# Recognition of a UPF0235 Protein by a Nanobody

The starting design is a nanobody (VHH) of 113 residues, modelled against the UPF0235 protein BegalDRAFT_0095 from Gammaproteobacteria. The structures are computed, and each verdict rests on a predicted interface score, with no affinity ever measured. Numbering is sequential along each chain and follows no antibody scheme.

Target sequence: MTFYRWDGADLILSVHVQPRASQTNIVGVHQDRLKIRTTATPVDGQANAELIKLLAKTFGVAKSHITLLQGDTSREKRFKIQSPRQLPPFIEKNE

Starting nanobody: QVQLQESGGGLVQAGGSLRLSCAASGNIDDTALLGWYRQAPGKEREFVAAITLLDDKRYADSVKGRFTISRDNAKNTVYLQMNSLKPEDTAVYYCASLPPEYWGQGTQVTVSS

Co-folded model of the target and the binder:
């Protein structure tokens, strides 16, 4: 359930990537990670670009506000989302 | 493109129950995060409940223990079972994709005292 934490106004997301899907989308929460399926493999730079595009749409920010912190070629990735303008209901606002 | 269609609203006595349905058509991947919102007259729209494709569920504090969200992925349909209804639950209930990019037209729920 704790797939995210706040760092000031920025959101840190822990993600698990399910590769070789028909589309790239958020699937749900699995243990301590947000599960996202993607059309590409996790070792492919194309997968990172697709994830950033999805996260930008989901959190209402430009792609440049999303930084891949860890897991460039791994299924387990961590992203920073700078000052998100939208939150899905599974993420509580920083109090 | 996703279209959302709500049904199941109506008039019910306090303490009663209703079950809302939301049928999603189009690309199911755009509806992976589905939820319910409601808006009472003169008030801001508020979150009610949400569900993922993995059956993860979240509820507003005001409805916890009384409302249950569920999903039938074969029918591409999300349900909201509303029990122990109160007059303050009276509102138009909207099905939405999350964050809310697609909205249904709404279904009226009225709870009489």
């Amino acid at each position: 359930m704790t797939f995210y934490r706040w760092d000031g106004a920025d959101l840190i997301l822990s993600v698990h990537v399910q590769p070789r899907a028909s589309q790239t989308n958020i699937v749900g929460v699995h243990q301590d990670r947000l599960k996202i399926r993607t059309t590409a493999t996790p070792v492919d730079g194309q997968a990172n670009a697709e994830l950033i595009k999805l996260l930008a749409k989901t959190f209402g920010v430009a792609k440049s506000h999303i930084t891949l912190l860890q897991g460039d070629t791994s299924r387990e990735k961590r992203f920073k989302i700078q000052s998100p303008r939208q939150l899905p209901p599974f993420i509580e606002k920083n109090e | 493109q996703v279209q959302l269609q709500e049904s199941g609203g109506g008039l019910v006595q306090a303490g009663g129950s209703l079950r809302l349905s939301c049928a999603a058509s189009g690309n199911i991947d755009d509806t992976a995060l589905l939820g319910w919102y409601r808006q009472a007259p003169g008030k801001e729209r508020e979150f009610v409940a949400a569900i993922t494709l993995l059956d993860d569920k979240r509820y507003a504090d005001s409805v916890k223990g009384r409302f249950t969200i569920s999903r039938d992925n074969a029918k591409n349909t999300v349900y909201l079972q509303m029990n122990s209804l109160k007059p303050e639950d009276t509102a138009v209930y909207y099905c939405a994709s999350l964050p809310p990019e697609y909205w249904g037209q709404g279904t009226q729920v009225t709870v009489s005292s």

The nanobody sits along the target strand running from Asn25 to His30. In CDR1, Asp29 meets target Gln23 and Asn25, while Leu33 rests on target Ile26. CDR2 follows the strand further, with hydrogen bonds from the Leu53 backbone to that of target Val27, and from Asp56 to the backbone of target Val29. The binder's Phe47, Ala50, Thr52 and Leu98 gather around a target loop carrying Pro89 and Phe90, and its Arg58 forms a salt bridge with target Glu92. Pro99 of CDR3 leans on a target helix at Thr58.

## 1. Ala32→Gly

Replacing Ala32 of CDR1 with glycine gives a design that is superior by the score. The alanine only grazes target Asn25 and Ile26, and the glycine grazes these and Val27. Losing the methyl group may let the loop settle against the strand, though such faint contacts cannot establish a cause. Gly32 enters the running best.

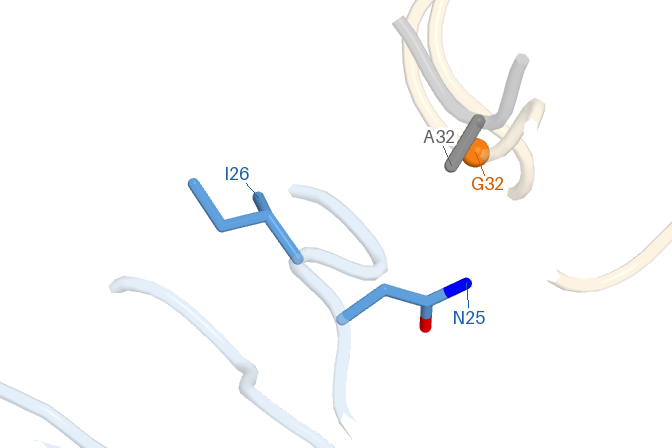
Ala32→Gly beside target Asn25 and Ile26, with the old side chain in gray, the new one in orange and target residues in blue. Each close-up shows one of several predicted models, with close polar atoms joined by dashes; only those that persist from model to model count as bonds in the text.

## 2. Asp30→Ile

With isoleucine in place of Asp30 in CDR1, the score is essentially level. The aspartate lightly brushes target Gln23 and Asn25, whereas isoleucine lies against Gln23. Elsewhere, binder Arg58 gains contact with target Pro89, and binder Pro99 with target Lys57. The added packing brings no net benefit, perhaps because this polar patch offers little to a hydrophobic group. Asp30 stays.

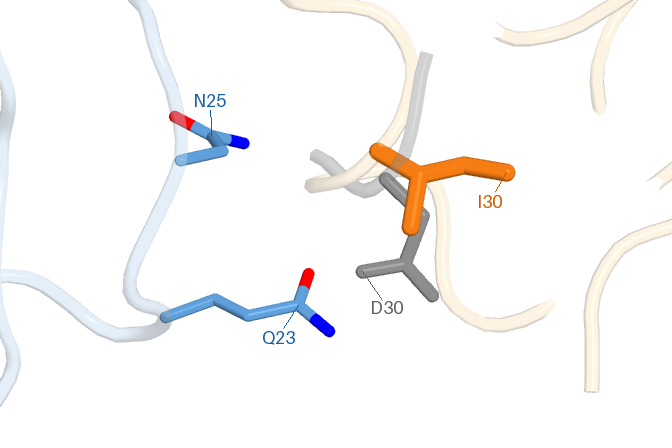
Asp30→Ile near target Gln23 and Asn25.

## 3. Ile51→Leu

The substitution Ile51→Leu in CDR2 is inferior by the score. Isoleucine has only marginal contact with target Phe90, yet the leucine variant cannot be placed reliably on the target. The contacts leave this unexplained, although a β-branched residue may help support the shape of CDR2. Ile51 is retained.

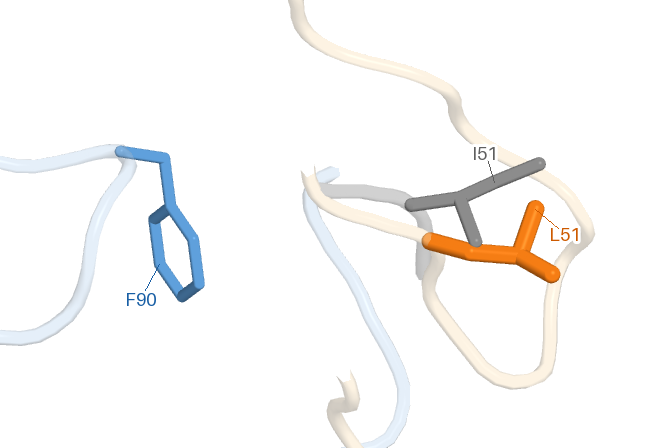
Ile51→Leu with target Phe90.

## 4. Asp56→Lys

Lysine at CDR2 position 56 proves far inferior to the running best. Asp56 hydrogen-bonds to the backbone of target Val29 and lies against Phe90, while the variant has no dependable pose. A carboxylate can accept a hydrogen bond from a backbone NH, which the longer, positively charged lysine cannot do. That loss is a plausible cause, and the aspartate remains.

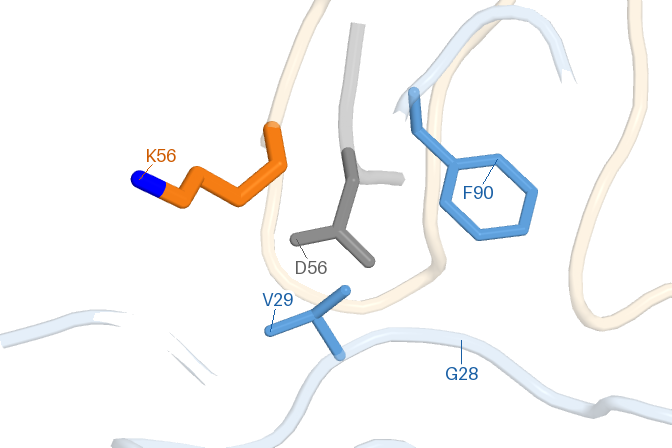
Asp56→Lys beside target Gly28, Val29 and Phe90.

## 5. Leu54→Gly

Changing the binder's Leu54 to glycine yields a far inferior score. This CDR2 leucine covers target Val27 and Gly28, and without it the model finds no convincing placement. Glycine presumably both strips away side-chain contact and loosens the loop where it meets the strand. The substitution is dropped.

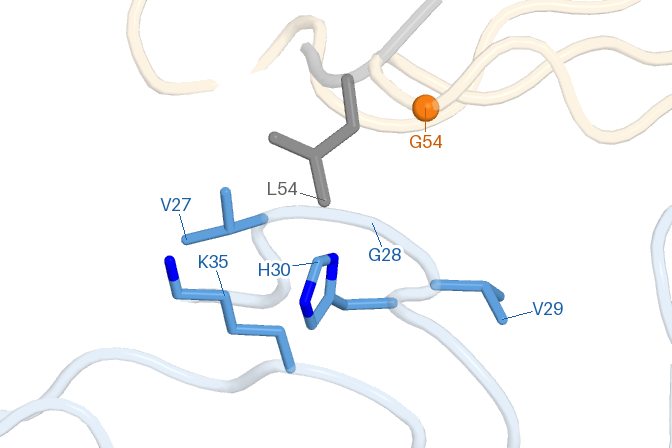
Binder Leu54→Gly beside target Val27 through His30 and Lys35.

## 6. Asp56→Val

The Asp56→Val variant is far inferior by the score, and its position on the target is uncertain. Valine is close to aspartate in size and could in principle touch target Phe90, but it has no polar group for the backbone of target Val29. Together with the lysine result, this suggests that hydrogen bonding matters more here than filling space. The running best is unchanged.

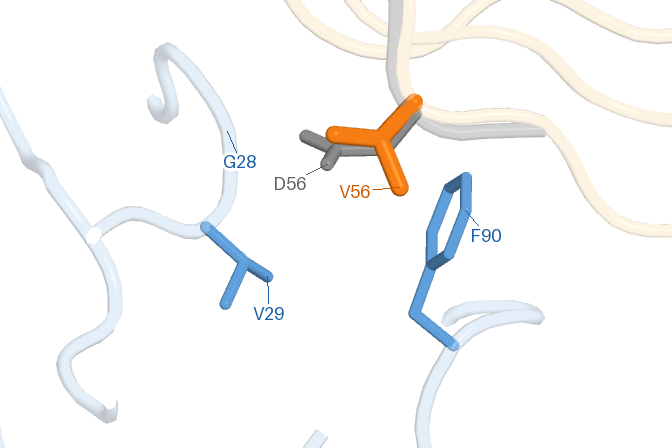
Asp56→Val, with the variant laid onto the earlier design's pose, near target Gly28, Val29 and Phe90.

## 7. Asp29→Ser and Arg58→His

Made together, Asp29→Ser in CDR1 and Arg58→His in CDR2 are inferior by the score. In the running best, Asp29 hydrogen-bonds to target Ser22, touches Gln23, bonds through its backbone to Asn25 and pairs with Arg37. Binder Arg58 hydrogen-bonds to the backbone of target Pro89, lies on Phe90 and pairs with Glu92.

Serine is neutral and histidine largely so, which puts both salt bridges at risk. The variant gives no trustworthy pose, however, and the two effects cannot be separated. Neither substitution is carried forward.

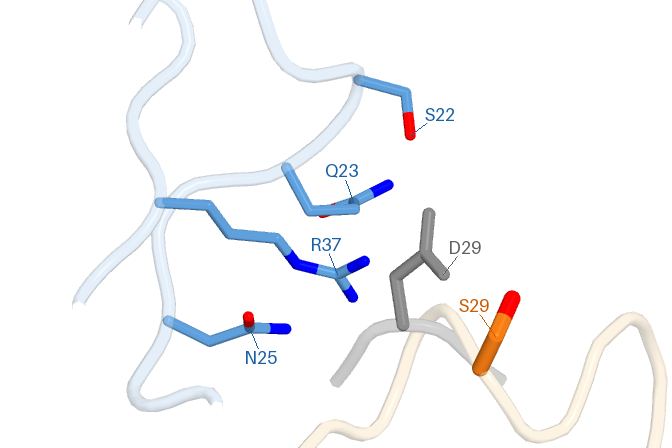
Asp29→Ser near target Ser22, Gln23, Asn25 and Arg37.

## 8. Leu98→Thr

Threonine in place of Leu98 in CDR3 is superior by the score. Both residues merely skim target Pro89, and binder Asp29 loses its packing against target Gln23, so the contacts do not account for the gain. A smaller, more polar residue may simply suit a position that buries little. Thr98 joins the running best.

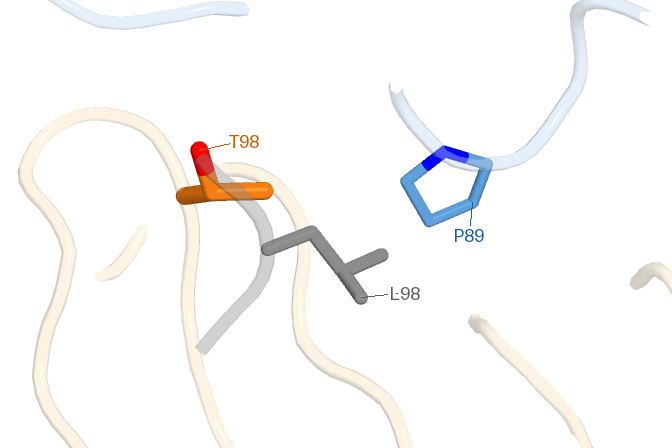
Leu98→Thr next to target Pro89.

## 9. Asp29→Ser and Leu54→Asp

Pairing Asp29→Ser with Leu54→Asp produces a superior score. Binder residue 29 now bonds to target Arg37 through its backbone, whether it is aspartate or serine. Binder Asp54 preserves the leucine's contacts with target Val27 and Gly28, while adding a backbone-to-backbone hydrogen bond with Val27 and a salt bridge with Lys35. Nearby, binder Thr52 gains a hydrogen bond to the Val27 backbone, and Asp56 settles against target Val29.

The new charge pair is an attractive explanation, but this step cannot divide the credit. Both substitutions are carried forward.

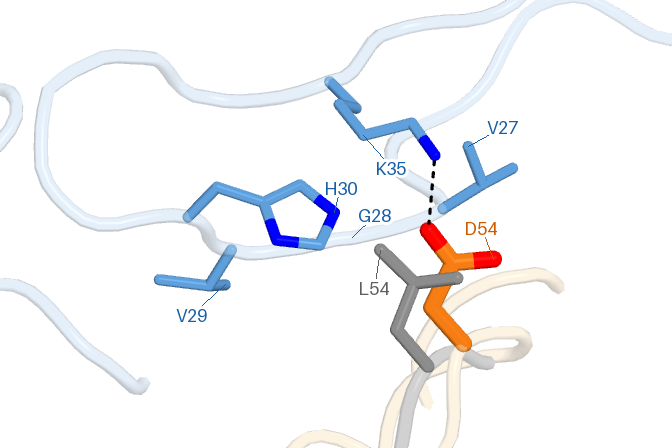
Binder Leu54→Asp beside target Val27 through His30 and Lys35.

## 10. Thr31→Val and Pro99→Arg

The combination of Thr31→Val in CDR1 and Pro99→Arg in CDR3 is far inferior by the score. Thr31 brushes target Asn25 and Arg37, while valine brushes only Asn25. Pro99 rests on Lys57 of the target helix, whereas arginine scarcely reaches target Leu54. Binder Asp54 also loses contact with target Gly28.

A flexible cation may be a poor replacement for a rigid ring beside a lysine, but the missing threonine hydroxyl could contribute too. The pair is discarded.

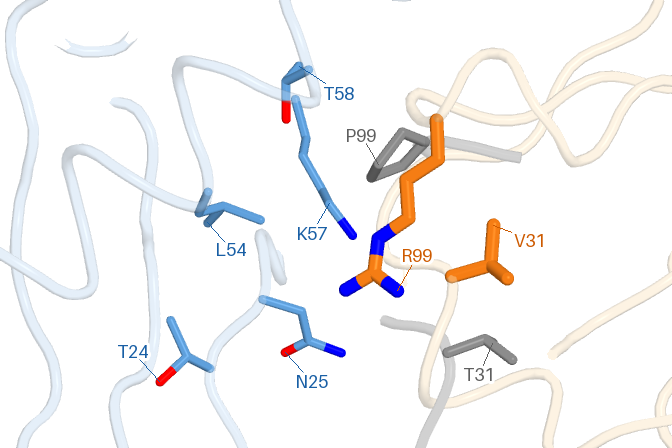
Pro99→Arg and Thr31→Val with target Thr24, Asn25, Leu54, Lys57 and Thr58.

## 11. Asp56→Thr

Threonine at binder position 56 scores as far inferior. Asp56 at this stage nestles against target Gly28, Val29 and Phe90 and bonds to the Val29 backbone. Threonine loses that bond and keeps only a faint touch on Val29 and Phe90, while binder Asp54 slips off Gly28. Polarity alone seems insufficient, probably because the hydroxyl lacks the carboxylate's reach and geometry. Asp56 is kept.

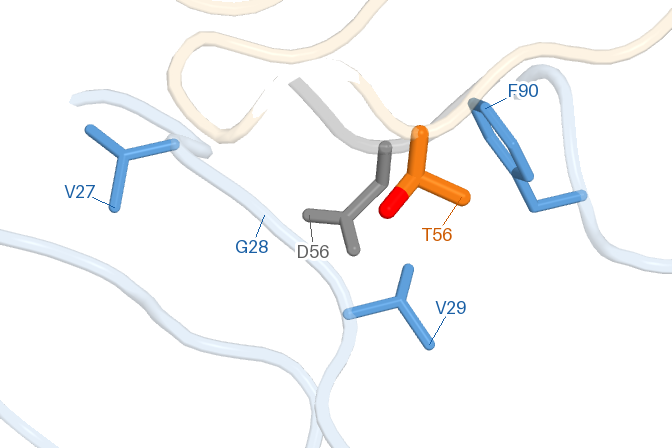
Asp56→Thr beside target Val27, Gly28, Val29 and Phe90.

## 12. Arg58→Tyr

Exchanging Arg58 for tyrosine leaves the design far inferior to the running best. Both side chains lie on target Phe90, but tyrosine cannot form the salt bridge with Glu92. Packing also erodes across CDR2: Thr52 leaves target Phe90, Asp54 leaves target Gly28, and Asp56 leaves target Val29. An aromatic ring apparently cannot make up for the charge, and it is not adopted.

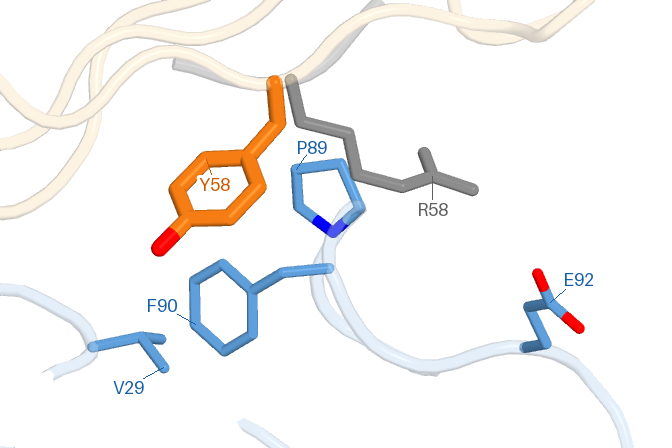
Arg58→Tyr with target Val29, Pro89, Phe90 and Glu92.

## 13. Thr31→Ser

By the score, Thr31→Ser is inferior. Serine keeps the light contact with target Asn25 but not the one with Arg37, and binder Thr52 loses its hydrogen bond to the target Val27 backbone. Threonine's combination of branching and a hydroxyl may steady CDR1, although the local contacts are too weak to confirm this. Thr31 stays.

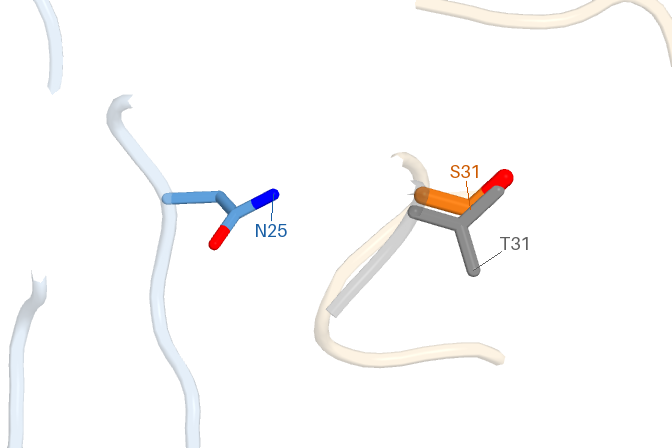
Thr31→Ser next to target Asn25.

## 14. Ala50→Asp

Aspartate in place of Ala50 in CDR2 gives a far inferior score. The alanine methyl group fits against target Pro89 and Phe90, and the variant cannot be positioned with confidence. A larger, charged group would probably crowd these nonpolar rings and shed water without finding a compensating partner. The running best keeps Ala50.

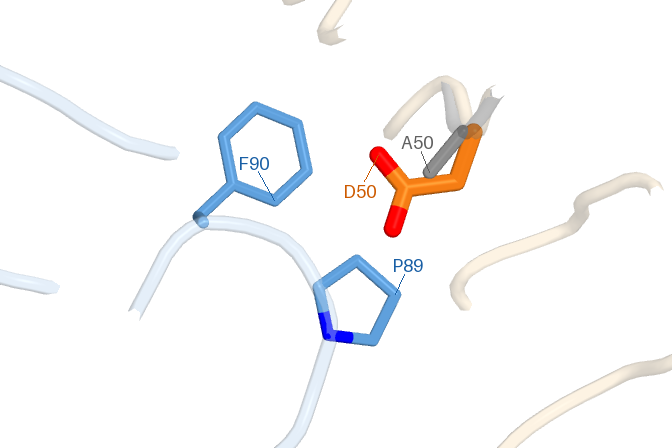
Ala50→Asp, with the variant laid onto the earlier design's pose, near target Pro89 and Phe90.

## 15. Asp56→Val

Tried in the present running best, Asp56→Val is again far inferior by the score. This time there is a pose to inspect. Valine retains contact with target Phe90 but gives up the packing on Gly28 and Val29 and the bond to the Val29 backbone. Binder Thr52 and Asp54 both lose their hydrogen bonds to target Val27, and Asp54 no longer lies against it. Asp56, which remains, appears to hold much of CDR2 against the strand.

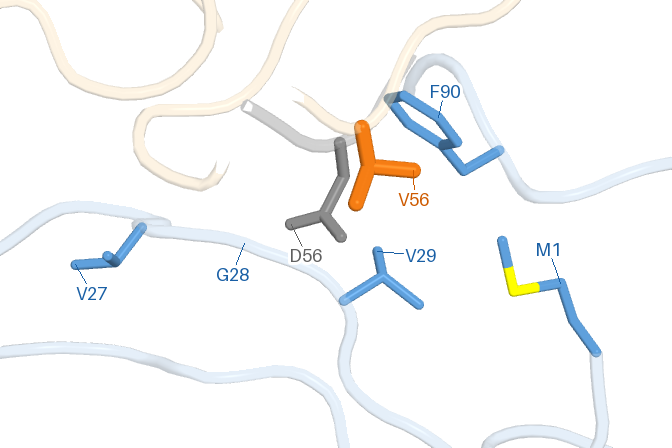
Asp56→Val with target Met1, Val27, Gly28, Val29 and Phe90.

## 16. Arg58→Lys

Lysine in place of Arg58 is superior by the score. Like arginine, it lies along target Phe90 and forms a salt bridge with Glu92, the interaction that tyrosine lacks. Why it outperforms arginine is unclear from the contacts, since binder Thr52 loses its hydrogen bond to target Val27 and Asp54 its packing on that residue. The slimmer charged group may fit more easily. Lys58 becomes part of the running best.

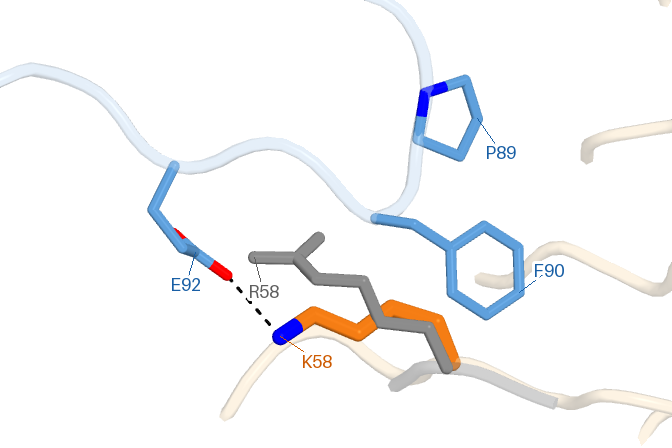
Arg58→Lys beside target Pro89, Phe90 and Glu92.

## 17. Pro99→Leu

The substitution Pro99→Leu ranks as far inferior. Proline rests on target Leu54 and Lys57, whereas leucine reaches Ile26, Leu54 and Thr58. Binder Ser29 gains a backbone hydrogen bond to target Asn25, and binder Asp54 regains packing on Val27. However, the backbone-to-backbone bond between binder Leu33 and target Ile26 disappears. The extra bulk, or the loss of proline's rigidity, may disturb the pairing with the strand. Pro99 is retained.

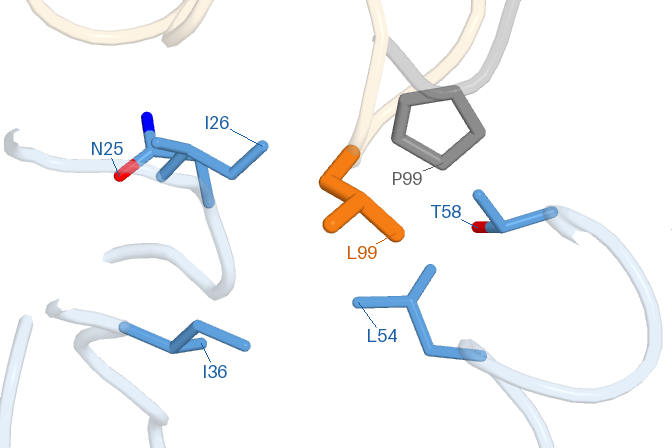
Pro99→Leu, with the old binder laid onto the new pose, near target Asn25, Ile26, Ile36, Leu54 and Thr58.

## 18. Asp54→Ser

Serine at binder position 54 is inferior by the score. It keeps the backbone pairing with target Val27 and adds another hydrogen bond to that backbone, but forfeits the packing on Gly28 and the salt bridge with Lys35. Binder Leu33 also loses its backbone bond to target Ile26. This single substitution supports a real contribution from Asp54, probably through both charge and coverage of the strand. The aspartate stays.

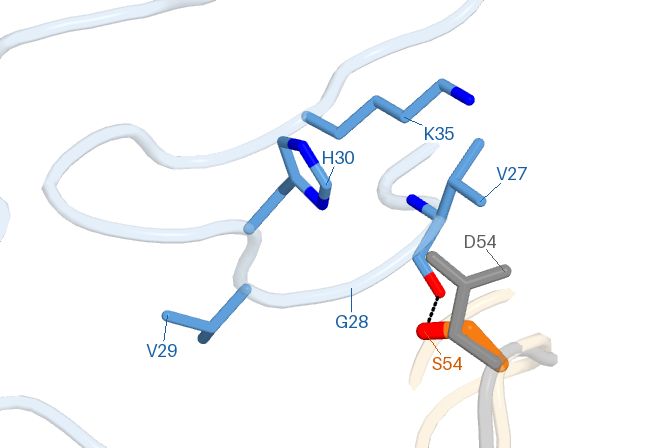
Binder Asp54→Ser beside target Val27 through His30 and Lys35.

## 19. Leu33→Asn and Pro99→Gln

Together, Leu33→Asn in CDR1 and Pro99→Gln in CDR3 are far inferior by the score, and the nanobody adopts a different pose. Leu33 pairs with the backbone of target Ile26 and fits among Ile26, Pro89 and Phe90. Asparagine instead meets target Gly28, Val29 and Phe90, bonding to the Val29 backbone. Gln99 abandons the proline's contacts with target Leu54 and Lys57 and only skims Asn25 through Val27. Polar amides seem unable to hold the original nonpolar contacts, though neither substitution can be blamed alone. Both are dropped.

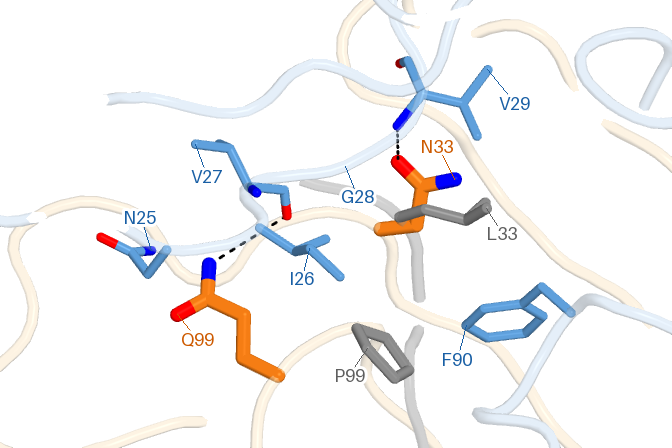
Leu33→Asn and Pro99→Gln, with the old binder laid onto the new pose, near target Asn25 through Val29 and Phe90.

## The resulting design

The best design overall is that of step 16, carrying Asp29→Ser, Ala32→Gly, Leu54→Asp, Arg58→Lys and Leu98→Thr. It is far superior to the start by the score, and its interface is predicted with confidence.

Final nanobody: QVQLQESGGGLVQAGGSLRLSCAASGNISDTGLLGWYRQAPGKEREFVAAITLDDDKKYADSVKGRFTISRDNAKNTVYLQMNSLKPEDTAVYYCASTPPEYWGQGTQVTVSS

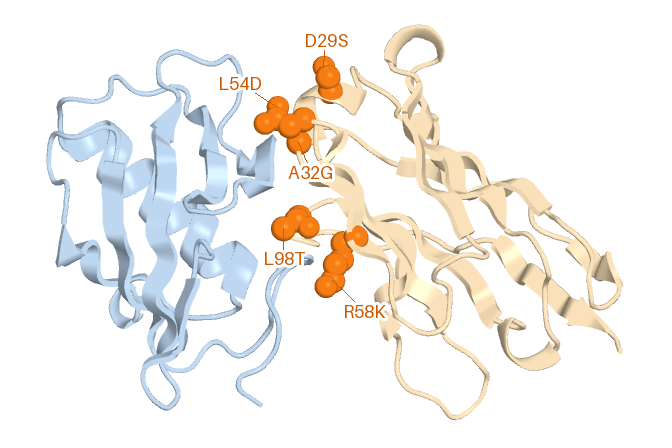
The whole final complex, with the target in pale blue, the binder in pale orange and the side chains that differ from the start as orange spheres.

## What this target asks of a binder

The predictions favor a binder that follows the target strand closely, pairing the backbone of Leu33 with target Ile26 and those of Leu53 and Asp54 with target Val27. They also favor particular polar side chains in CDR2: aspartate at 56 for the backbone of target Val29, aspartate at 54 for target Lys35, and a cation at 58, preferably lysine, for target Glu92.

Around target Pro89 and Phe90, the favored surface is nonpolar, formed by binder Leu33, Phe47 and a small Ala50. Proline is preferred at binder position 99, against the target helix. At the margins, the models prefer Gly32 and Thr98 and keep Thr31 and Ile51, for reasons the contacts do not settle.

The predictions argue against replacing Asp56, putting aspartate at 50, trading the charge at 58 for an aromatic ring, or reducing binder position 54 to glycine or serine. Added hydrophobic contact is no dependable gain either: it brings nothing at binder position 30, and at 99 it accompanies a lost backbone bond and a much poorer predicted interface.